Nanobody mutations against a single-strand nucleic acid binding transcription factor from Bacilli

A tryptophan on one of the target's helices was the most distinctive residue of the site, offering a broad ring for packing and a nitrogen for hydrogen bonding. Glutamates, lysines and aliphatic side chains made up much of the surface around it. The target was a single-strand nucleic acid binding transcription factor from Bacilli, or possibly one domain of it, and the binder was a 125-residue nanobody. All structures and effects on binding described here were computed, not measured, and reflect how a predictive model judged the interface.

Target sequence: MRTLYDVQQLLKRFGIYVYIGKRIWDIELMMVELKKLHENGLIENDEYLPALLILKQEHRKEDEQTKE

Starting nanobody: QVQLQESGGGLVQPGGSLRLSCAASGFSSDYDVMSWVRQAPGEGREWVSYIMVFTGSTYYADSVKGRFTIARDNVKNTLYLLMDSLKSDDTAVYYCARTDLRYMRPDGVSGIDVWGQGTQVTVSS

Predicted structure:
């Protein structure tokens, strides 16, 4: 698990397709969906925590690009 | 049944400040995006600011960055817009609004599914 694409593929295995059309919004929605999978017991910490770290890193990077 | 009610509008001099409030009832969702949208006389509706309820992340239109602050009280489910350094260009009806994150649109307005009634802000000397 190393990229935003890998998180997208994890969500896709559960039929979750995140594609609102703006990168920051896609990241926000991925965070919501990922947490819901974890809370419902569909993924464990060994998948959840690496994916969440990637989403947080990508969120911070995207905010820095739009912050100016 | 989601309902939104704004308050706090009024007449203020340039350089002044106002705080708008929006009481939200009948909803709670991790998909909630709460926003402020304004409409100046003779203009279309323009998004001002929004907050992602799940993460708490806040976003601002360039025209209000550094002057306006959006905030949400998690306990009361109340949305605020703190407006500082007001200019005549800020004169508008201000709406509280809700969007489901899954249906956000690039213009920041077309995806809104719940609107408040609006509150008038007038900046005039």
């Amino acid at each position: 698990m190393r990229t935003l694409y890998d998180v997208q593929q994890l969500l896709k295995r559960f039929g979750i397709y995140v594609y609102i059309g703006k990168r920051i919004w896609d990241i926000e929605l991925m965070m919501v969906e990922l947490k819901k999978l974890h809370e419902n017991g569909l993924i464990e910490n060994d998948e959840y925590l690496p994916a969440l770290l990637i989403l947080k890193q990508e969120h911070r990077k995207e905010d820095e690009q739009t912050k100016e | 049944q989601v309902q939104l009610q704004e308050s706090g509008g009024g007449l203020v001099q340039p350089g002044g400040s106002l705080r708008l409030s929006c009481a939200a009832s009948g909803f709670s969702s991790d998909y909630d995006v709460m926003s402020w949208v304004r409409q100046a006389p003779g203009e279309g509706r323009e998004w001002v600011s929004y907050i992602m309820v799940f993460t708490g992340s806040t976003y601002y239109a360039d025209s209000v960055k550094g002057r306006f602050t959006i905030a949400r009280d998690n306990v009361k489910n109340t949305l605020y817009l703190l407006m500082d350094s007001l200019k005549s260009d800020d004169t508008a009806v201000y709406y509280c609004a809700r969007t489901d994150l899954r249906y956000m649109r690039p213009d920041g307005v077309s995806g809104i599914d719940v609107w408040g009634q609006g509150t008038q802000v007038t900046v005039s000397s």

Numbering runs sequentially along each chain and follows no antibody scheme. Target residues are always identified as such, and all others belong to the nanobody.

In the starting model, Y31 of CDR1 lay across target L29, V32, E33 and K36. In CDR2, Y50 hydrogen bonded to the tryptophan, target W25, while T55, S57 and Y59 bonded to target E28. CDR3 added packing through L101, R102 and M104. Each variant was made from the best design so far, the incumbent, and compared with it.

The predicted interface after T55N+L101F was far less stable. T55 had packed against target E28 as well as bonding to it, and L101 had rested on target I20, E28 and L29. The variant could not be placed on the target reliably, so its contacts were unknown. Losing the threonine hydroxyl or crowding the leucine's space with a ring could each have been responsible.

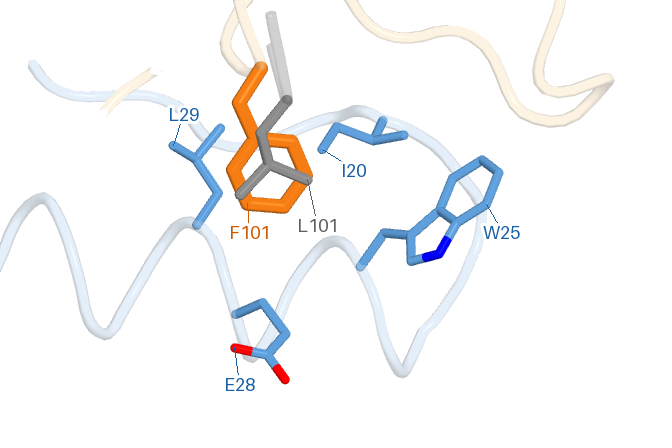
L101F near target I20, W25, E28 and L29, with the old side chain in gray, the new one in orange and target residues in blue. In every panel, a dashed line is a polar contact in that particular model; the text follows the consensus of the predictions, so the two can differ.

Next to the incumbent, L101F+P106N was predicted to bind far worse. P106 in CDR3 had only grazed target W25, and again no trustworthy complex emerged. The repeat cast suspicion on phenylalanine at 101, although removing a proline could also have loosened the loop.

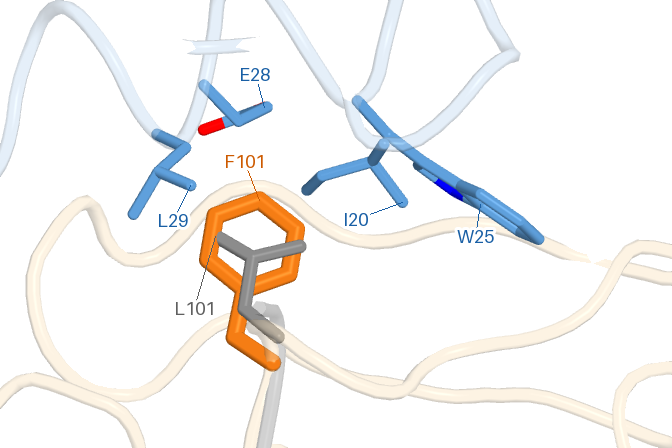
L101F shown with target I20, W25, E28 and L29.

D30L+T55N was a large downgrade to modelled binding. D30 in CDR1 had made only glancing contact with target V32 and K36, and the variant had no dependable binding mode. Asparagine may have been a poor substitute for threonine against target E28, but T55N was not tested alone. The starting design remained the incumbent.

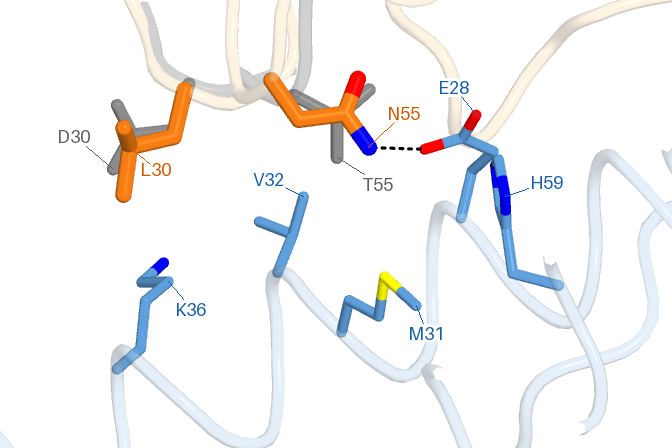
T55N and D30L with target E28, M31, V32, K36 and H59.

After M52F+L101I, the computed interface was plausibly more stable, and both mutations were carried forward. F52 in CDR2 lay against target W25 and E28 as the methionine had, presumably giving the tryptophan a flatter, more rigid partner. I101 kept target E28 and L29 but no longer reached target I20. Nearby, Y59 traded its hydrogen bonds to target E28 and H59 for a bond and packing with target D63, and the T58 backbone gained a bond to target K67. This variant alone could not divide the credit between the mutations.

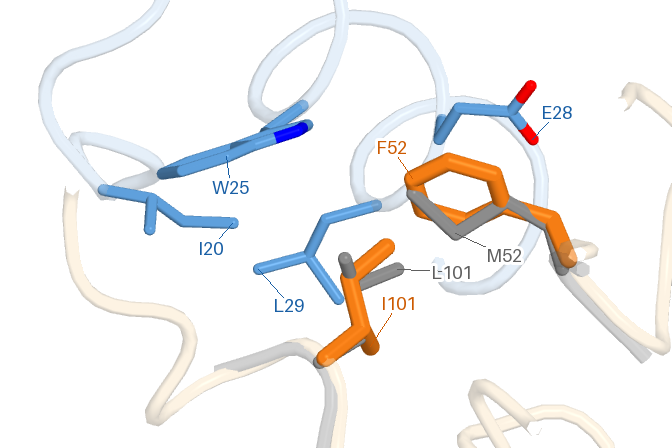
L101I and M52F with target I20, W25, E28 and L29.

Compared with the new incumbent, V53A+T58K was expected to bind worse. Position 53 in CDR2 had no lasting contact with the target as either valine or alanine. K58 lost the backbone hydrogen bond to target K67, perhaps because two positive side chains were now close, or because the smaller residue at 53 let the loop shift.

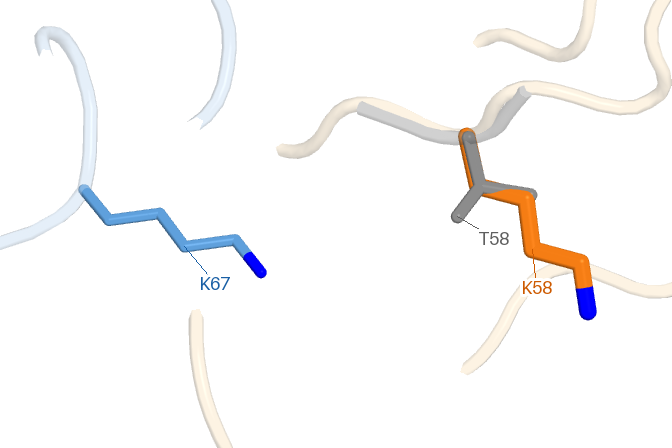
T58K beside target K67.

R102G+R105F amounted to a severe downgrade in predicted binding. In CDR3, R102 had leaned on target L29 and R105 had brushed target W25. The variant gave no credible arrangement to inspect. It removed two positive charges facing a glutamate-bearing helix and put a flexible glycine in place of a packing side chain, and either effect might have mattered.

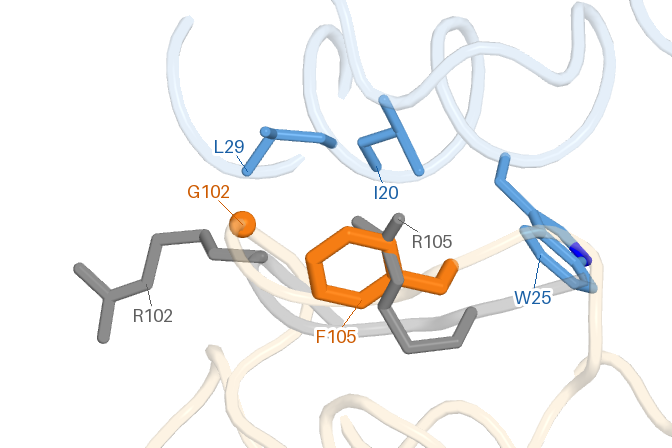
R102G and R105F with target I20, W25 and L29.

With S57I, the modelled interface was much less stable. The serine, in CDR2, had hydrogen bonded to target E28 and H59, and with isoleucine there the nanobody's placement became uncertain. As a lone mutation, this tied the loss to position 57. The likely reason was that a bulkier, nonpolar side chain crowded two polar groups while offering neither a hydrogen bond.

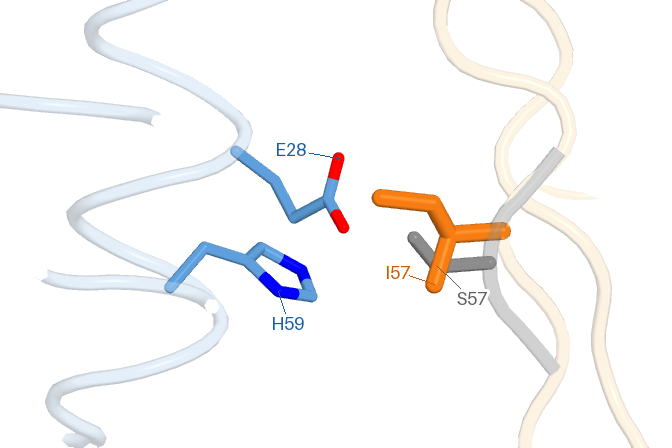
S57I beside target E28 and H59.

Against the incumbent, M104L+G108L was predicted to bind better, and the pair was kept. L104 rested on target W25 much as the methionine had. G108 had made no consistent contact, whereas L108 also reached target W25. CDR3 thus brought another nonpolar side chain to the tryptophan, probably shielding more of its ring from water.

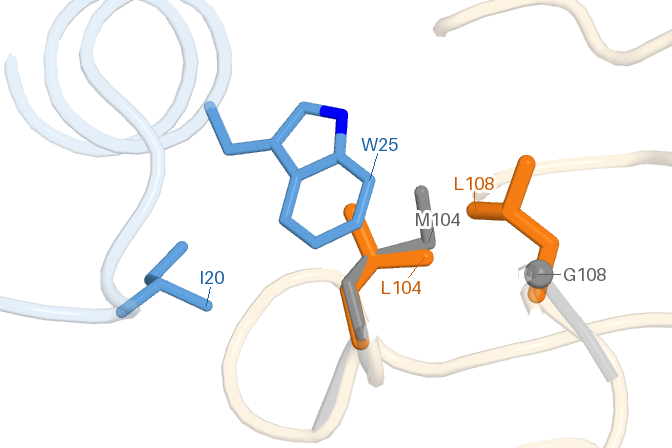
M104L and G108L with target I20 and W25.

F52K counted as a major downgrade to computed binding. The phenylalanine had packed against target W25 and E28, and the lysine variant found no convincing fit. Although lysine might in principle pair with the glutamate, the result suggested that this spot needed nonpolar packing and could not easily accommodate a charge.

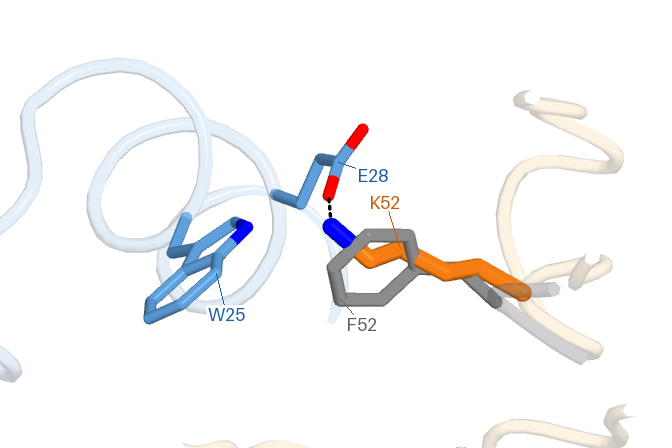
F52K beside target W25 and E28.

The interface after D30E+Y59R was predicted to be far less stable. In the incumbent, D30 by now packed against target V32 and formed a salt bridge with target K35. E30 kept the bridge, but shifted its packing to that lysine and lay near the like charge of target E39. R59 formed a salt bridge with target D63, replacing the tyrosine's hydrogen bond and its packing against target D63 and K67. The bonds from S57 to target E28 and from T58 to target K67 also disappeared, though I101 picked up target I20. A new charge pair apparently did not make up for the disturbance.

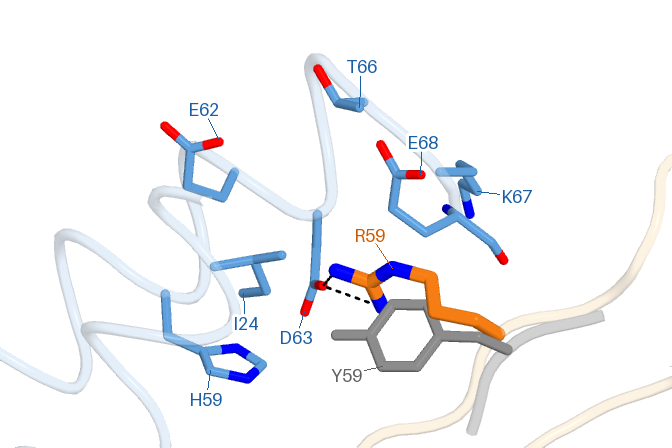
Y59R among target residues including I24, H59, D63 and K67.

Relative to the incumbent, S57T+I101Y bound far worse in the prediction, and no reliable complex was obtained. Threonine retained a hydroxyl but added a methyl group where serine had bonded to target E28 and H59. Tyrosine put a large ring where isoleucine had met target E28 and L29. Crowding was plausible at either place, and at 101 it echoed the variants containing L101F.

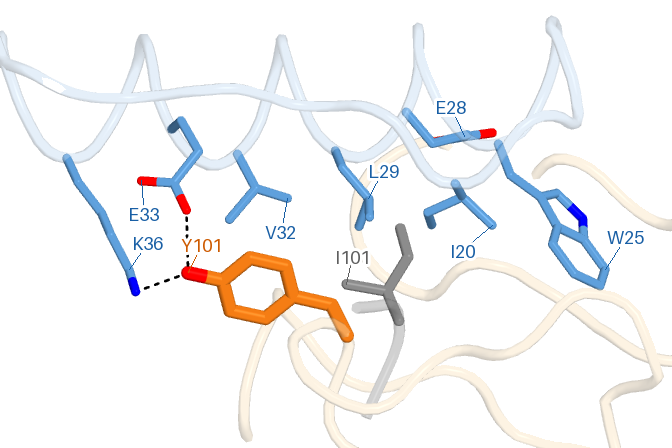
I101Y among target residues including I20, W25, E28 and L29.

F54V+L104W was a steep downgrade to expected binding. F54 in CDR2 had spanned target M31, V32 and K35, of which the short valine reached only target V32. W104 kept target W25 and extended to target I20 and K22, while nanobody V33 and Y50 gained packing against target W25. D30 also came near the negative charge of target E39. The added contacts did not rescue the variant, possibly because too much was lost at 54 or because the bulky tryptophan shifted the fit.

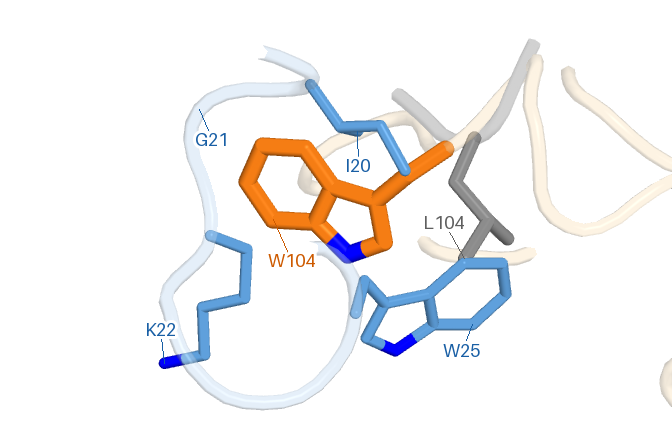
L104W with target I20, G21, K22 and W25.

Following F52Y+Y59P, the computed interface was far less stable, and its geometry was too uncertain to read. Tyrosine added a polar hydroxyl to the ring that had met target W25 and E28. Proline removed the side chain that had engaged target D63 and K67, and it may also have distorted the backbone at the end of CDR2.

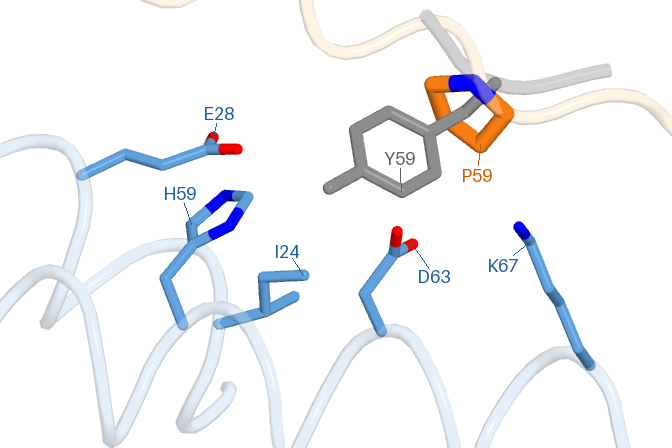
Y59P with target I24, E28, H59, D63 and K67.

Set beside the incumbent, the reversion L108G was predicted to bind far worse. Glycine gave up the leucine's contact with target W25, and over in CDR1, D30 lost both its packing against target V32 and its salt bridge with target K35. This isolated the value of L108 and suggested that its hold on the tryptophan helped seat the whole nanobody.

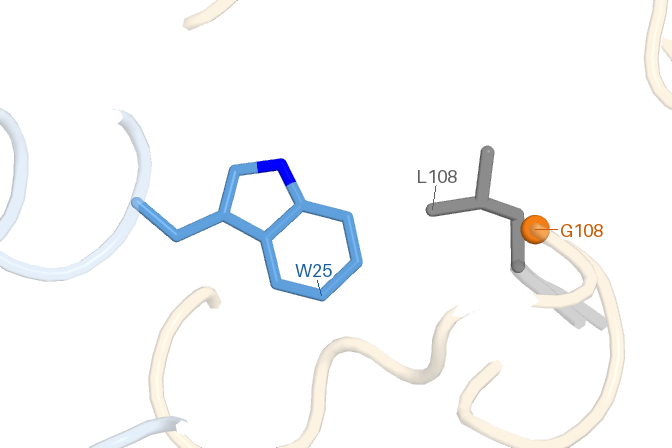
L108G beside target W25.

The reversion F52M proved a large downgrade to modelled binding. Methionine still touched target W25 and E28, and the only contact lost was between T55 and target M31. The contacts hardly explained so large an effect. Phenylalanine itself mattered in this background, perhaps because its ring fitted the tryptophan better than a flexible chain did.

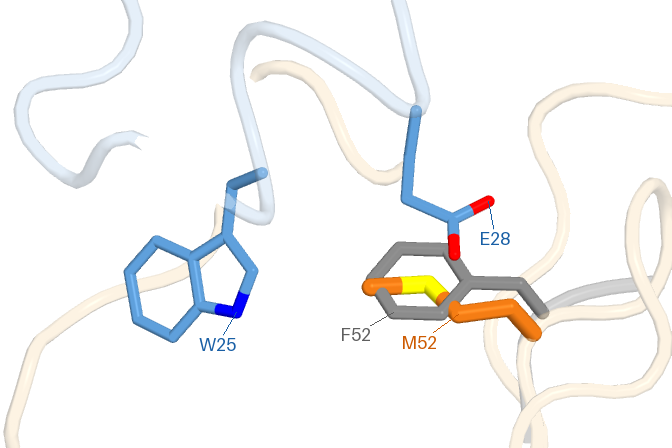
F52M beside target W25 and E28.

The predicted interface after F54L was plausibly more stable, and this variant became the incumbent. Leucine covered target M31, V32 and K35, just as phenylalanine had. The only new feature was the approach of D30 to the like-charged target E39, so the contacts did not account for the gain. Leucine may have sat more comfortably on the helix while keeping the reach that valine lacked.

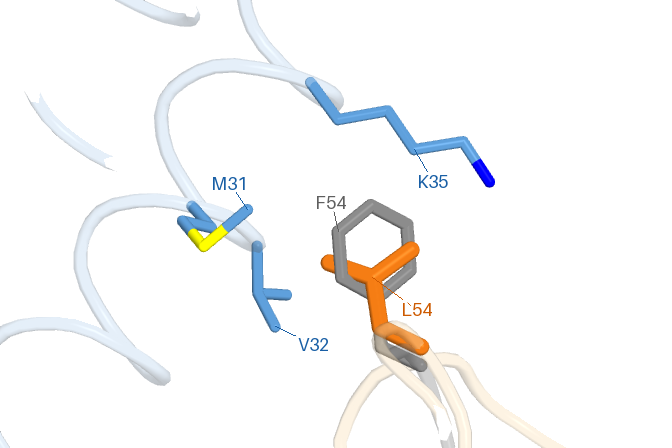
F54L with target M31, V32 and K35.

Next to that incumbent, Y103N+L104M was expected to bind about equally well, and it was not adopted. Position 103 in CDR3 made no persistent contact before or after, and methionine at 104 met target W25 as leucine had. This suggested that either side chain served at 104, and that the earlier gain from M104L+G108L had come mainly from L108.

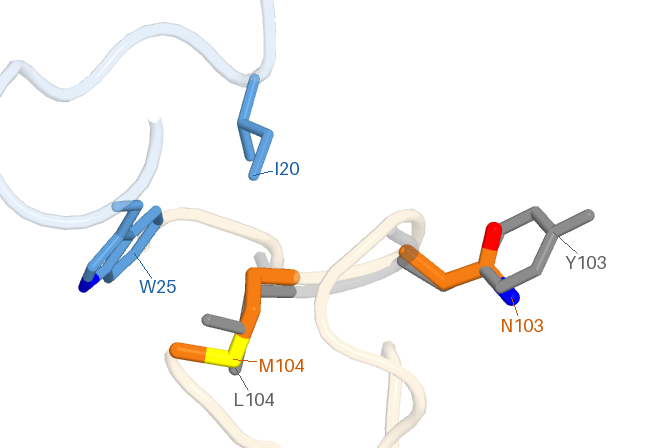
L104M and Y103N with target I20 and W25.

Y59D+L104I was a heavy downgrade to predicted binding. D59 lost the tyrosine's contacts with target D63 and K67 and only skimmed target K22, and the T58 backbone bond to target K67 vanished too. Aspartate was probably too short, and its charge may have been repelled by target D63. Meanwhile I104, which branches closer to the backbone than leucine, no longer held target W25. Either mutation could have contributed.

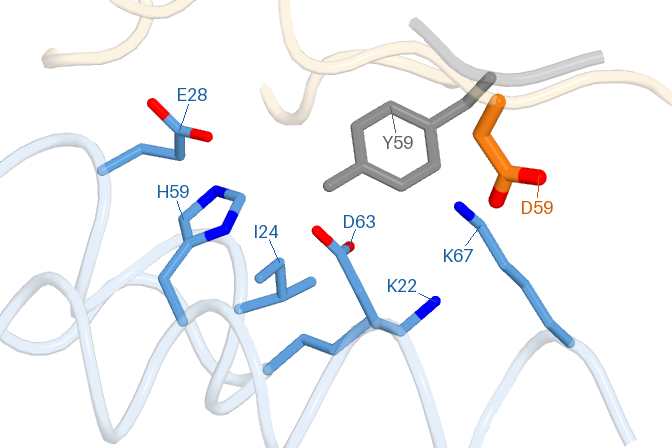
Y59D with target K22, I24, E28, H59, D63 and K67.

The best design overall carried M52F+F54L+L101I+M104L+G108L. It was predicted to bind far better than the starting nanobody, and its interface was modelled with confidence.

Final nanobody: QVQLQESGGGLVQPGGSLRLSCAASGFSSDYDVMSWVRQAPGEGREWVSYIFVLTGSTYYADSVKGRFTIARDNVKNTLYLLMDSLKSDDTAVYYCARTDIRYLRPDLVSGIDVWGQGTQVTVSS

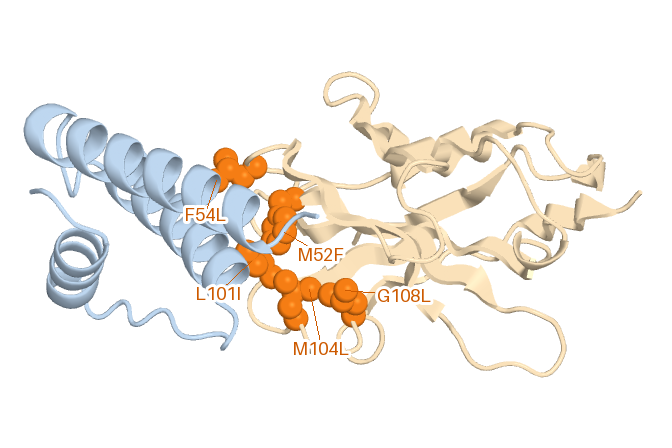
The whole final complex, with the target in pale blue, the nanobody in pale orange and side chains that differ from the start as orange spheres.

Taken together, the predictions favored a binder that surrounded target W25 with nonpolar side chains: phenylalanine at 52, leucine at 108 and leucine or methionine at 104, alongside the hydrogen bond from Y50. F52 and L108 had especially clear support, since reverting either alone was very costly. Further along the helix, leucine at 54 was preferred over phenylalanine against target M31, V32 and K35, while I101 and R102 covered target L29. D30 paired with target K35, and Y31, which was never varied, packed broadly and bonded to target E33 and K36.

On the polar side of the site, the predictions favored small hydroxyl side chains, with T55 and S57 bonding to target E28 and the serine also to target H59. Y59 and the T58 backbone held the region around target D63 and K67. The clearest things to avoid were lysine or methionine at 52, isoleucine at 57 and glycine at 108. Aromatic rings at 101, asparagine at 55, valine at 54, tryptophan or isoleucine at 104, loss of the arginines at 102 and 105, and replacement of Y59 were also disfavored, though each was seen only in paired mutations. Extra contacts or a new salt bridge did not by themselves raise predicted binding, and the gains came from nonpolar changes that left the hydrogen bonds of T55 and S57 intact.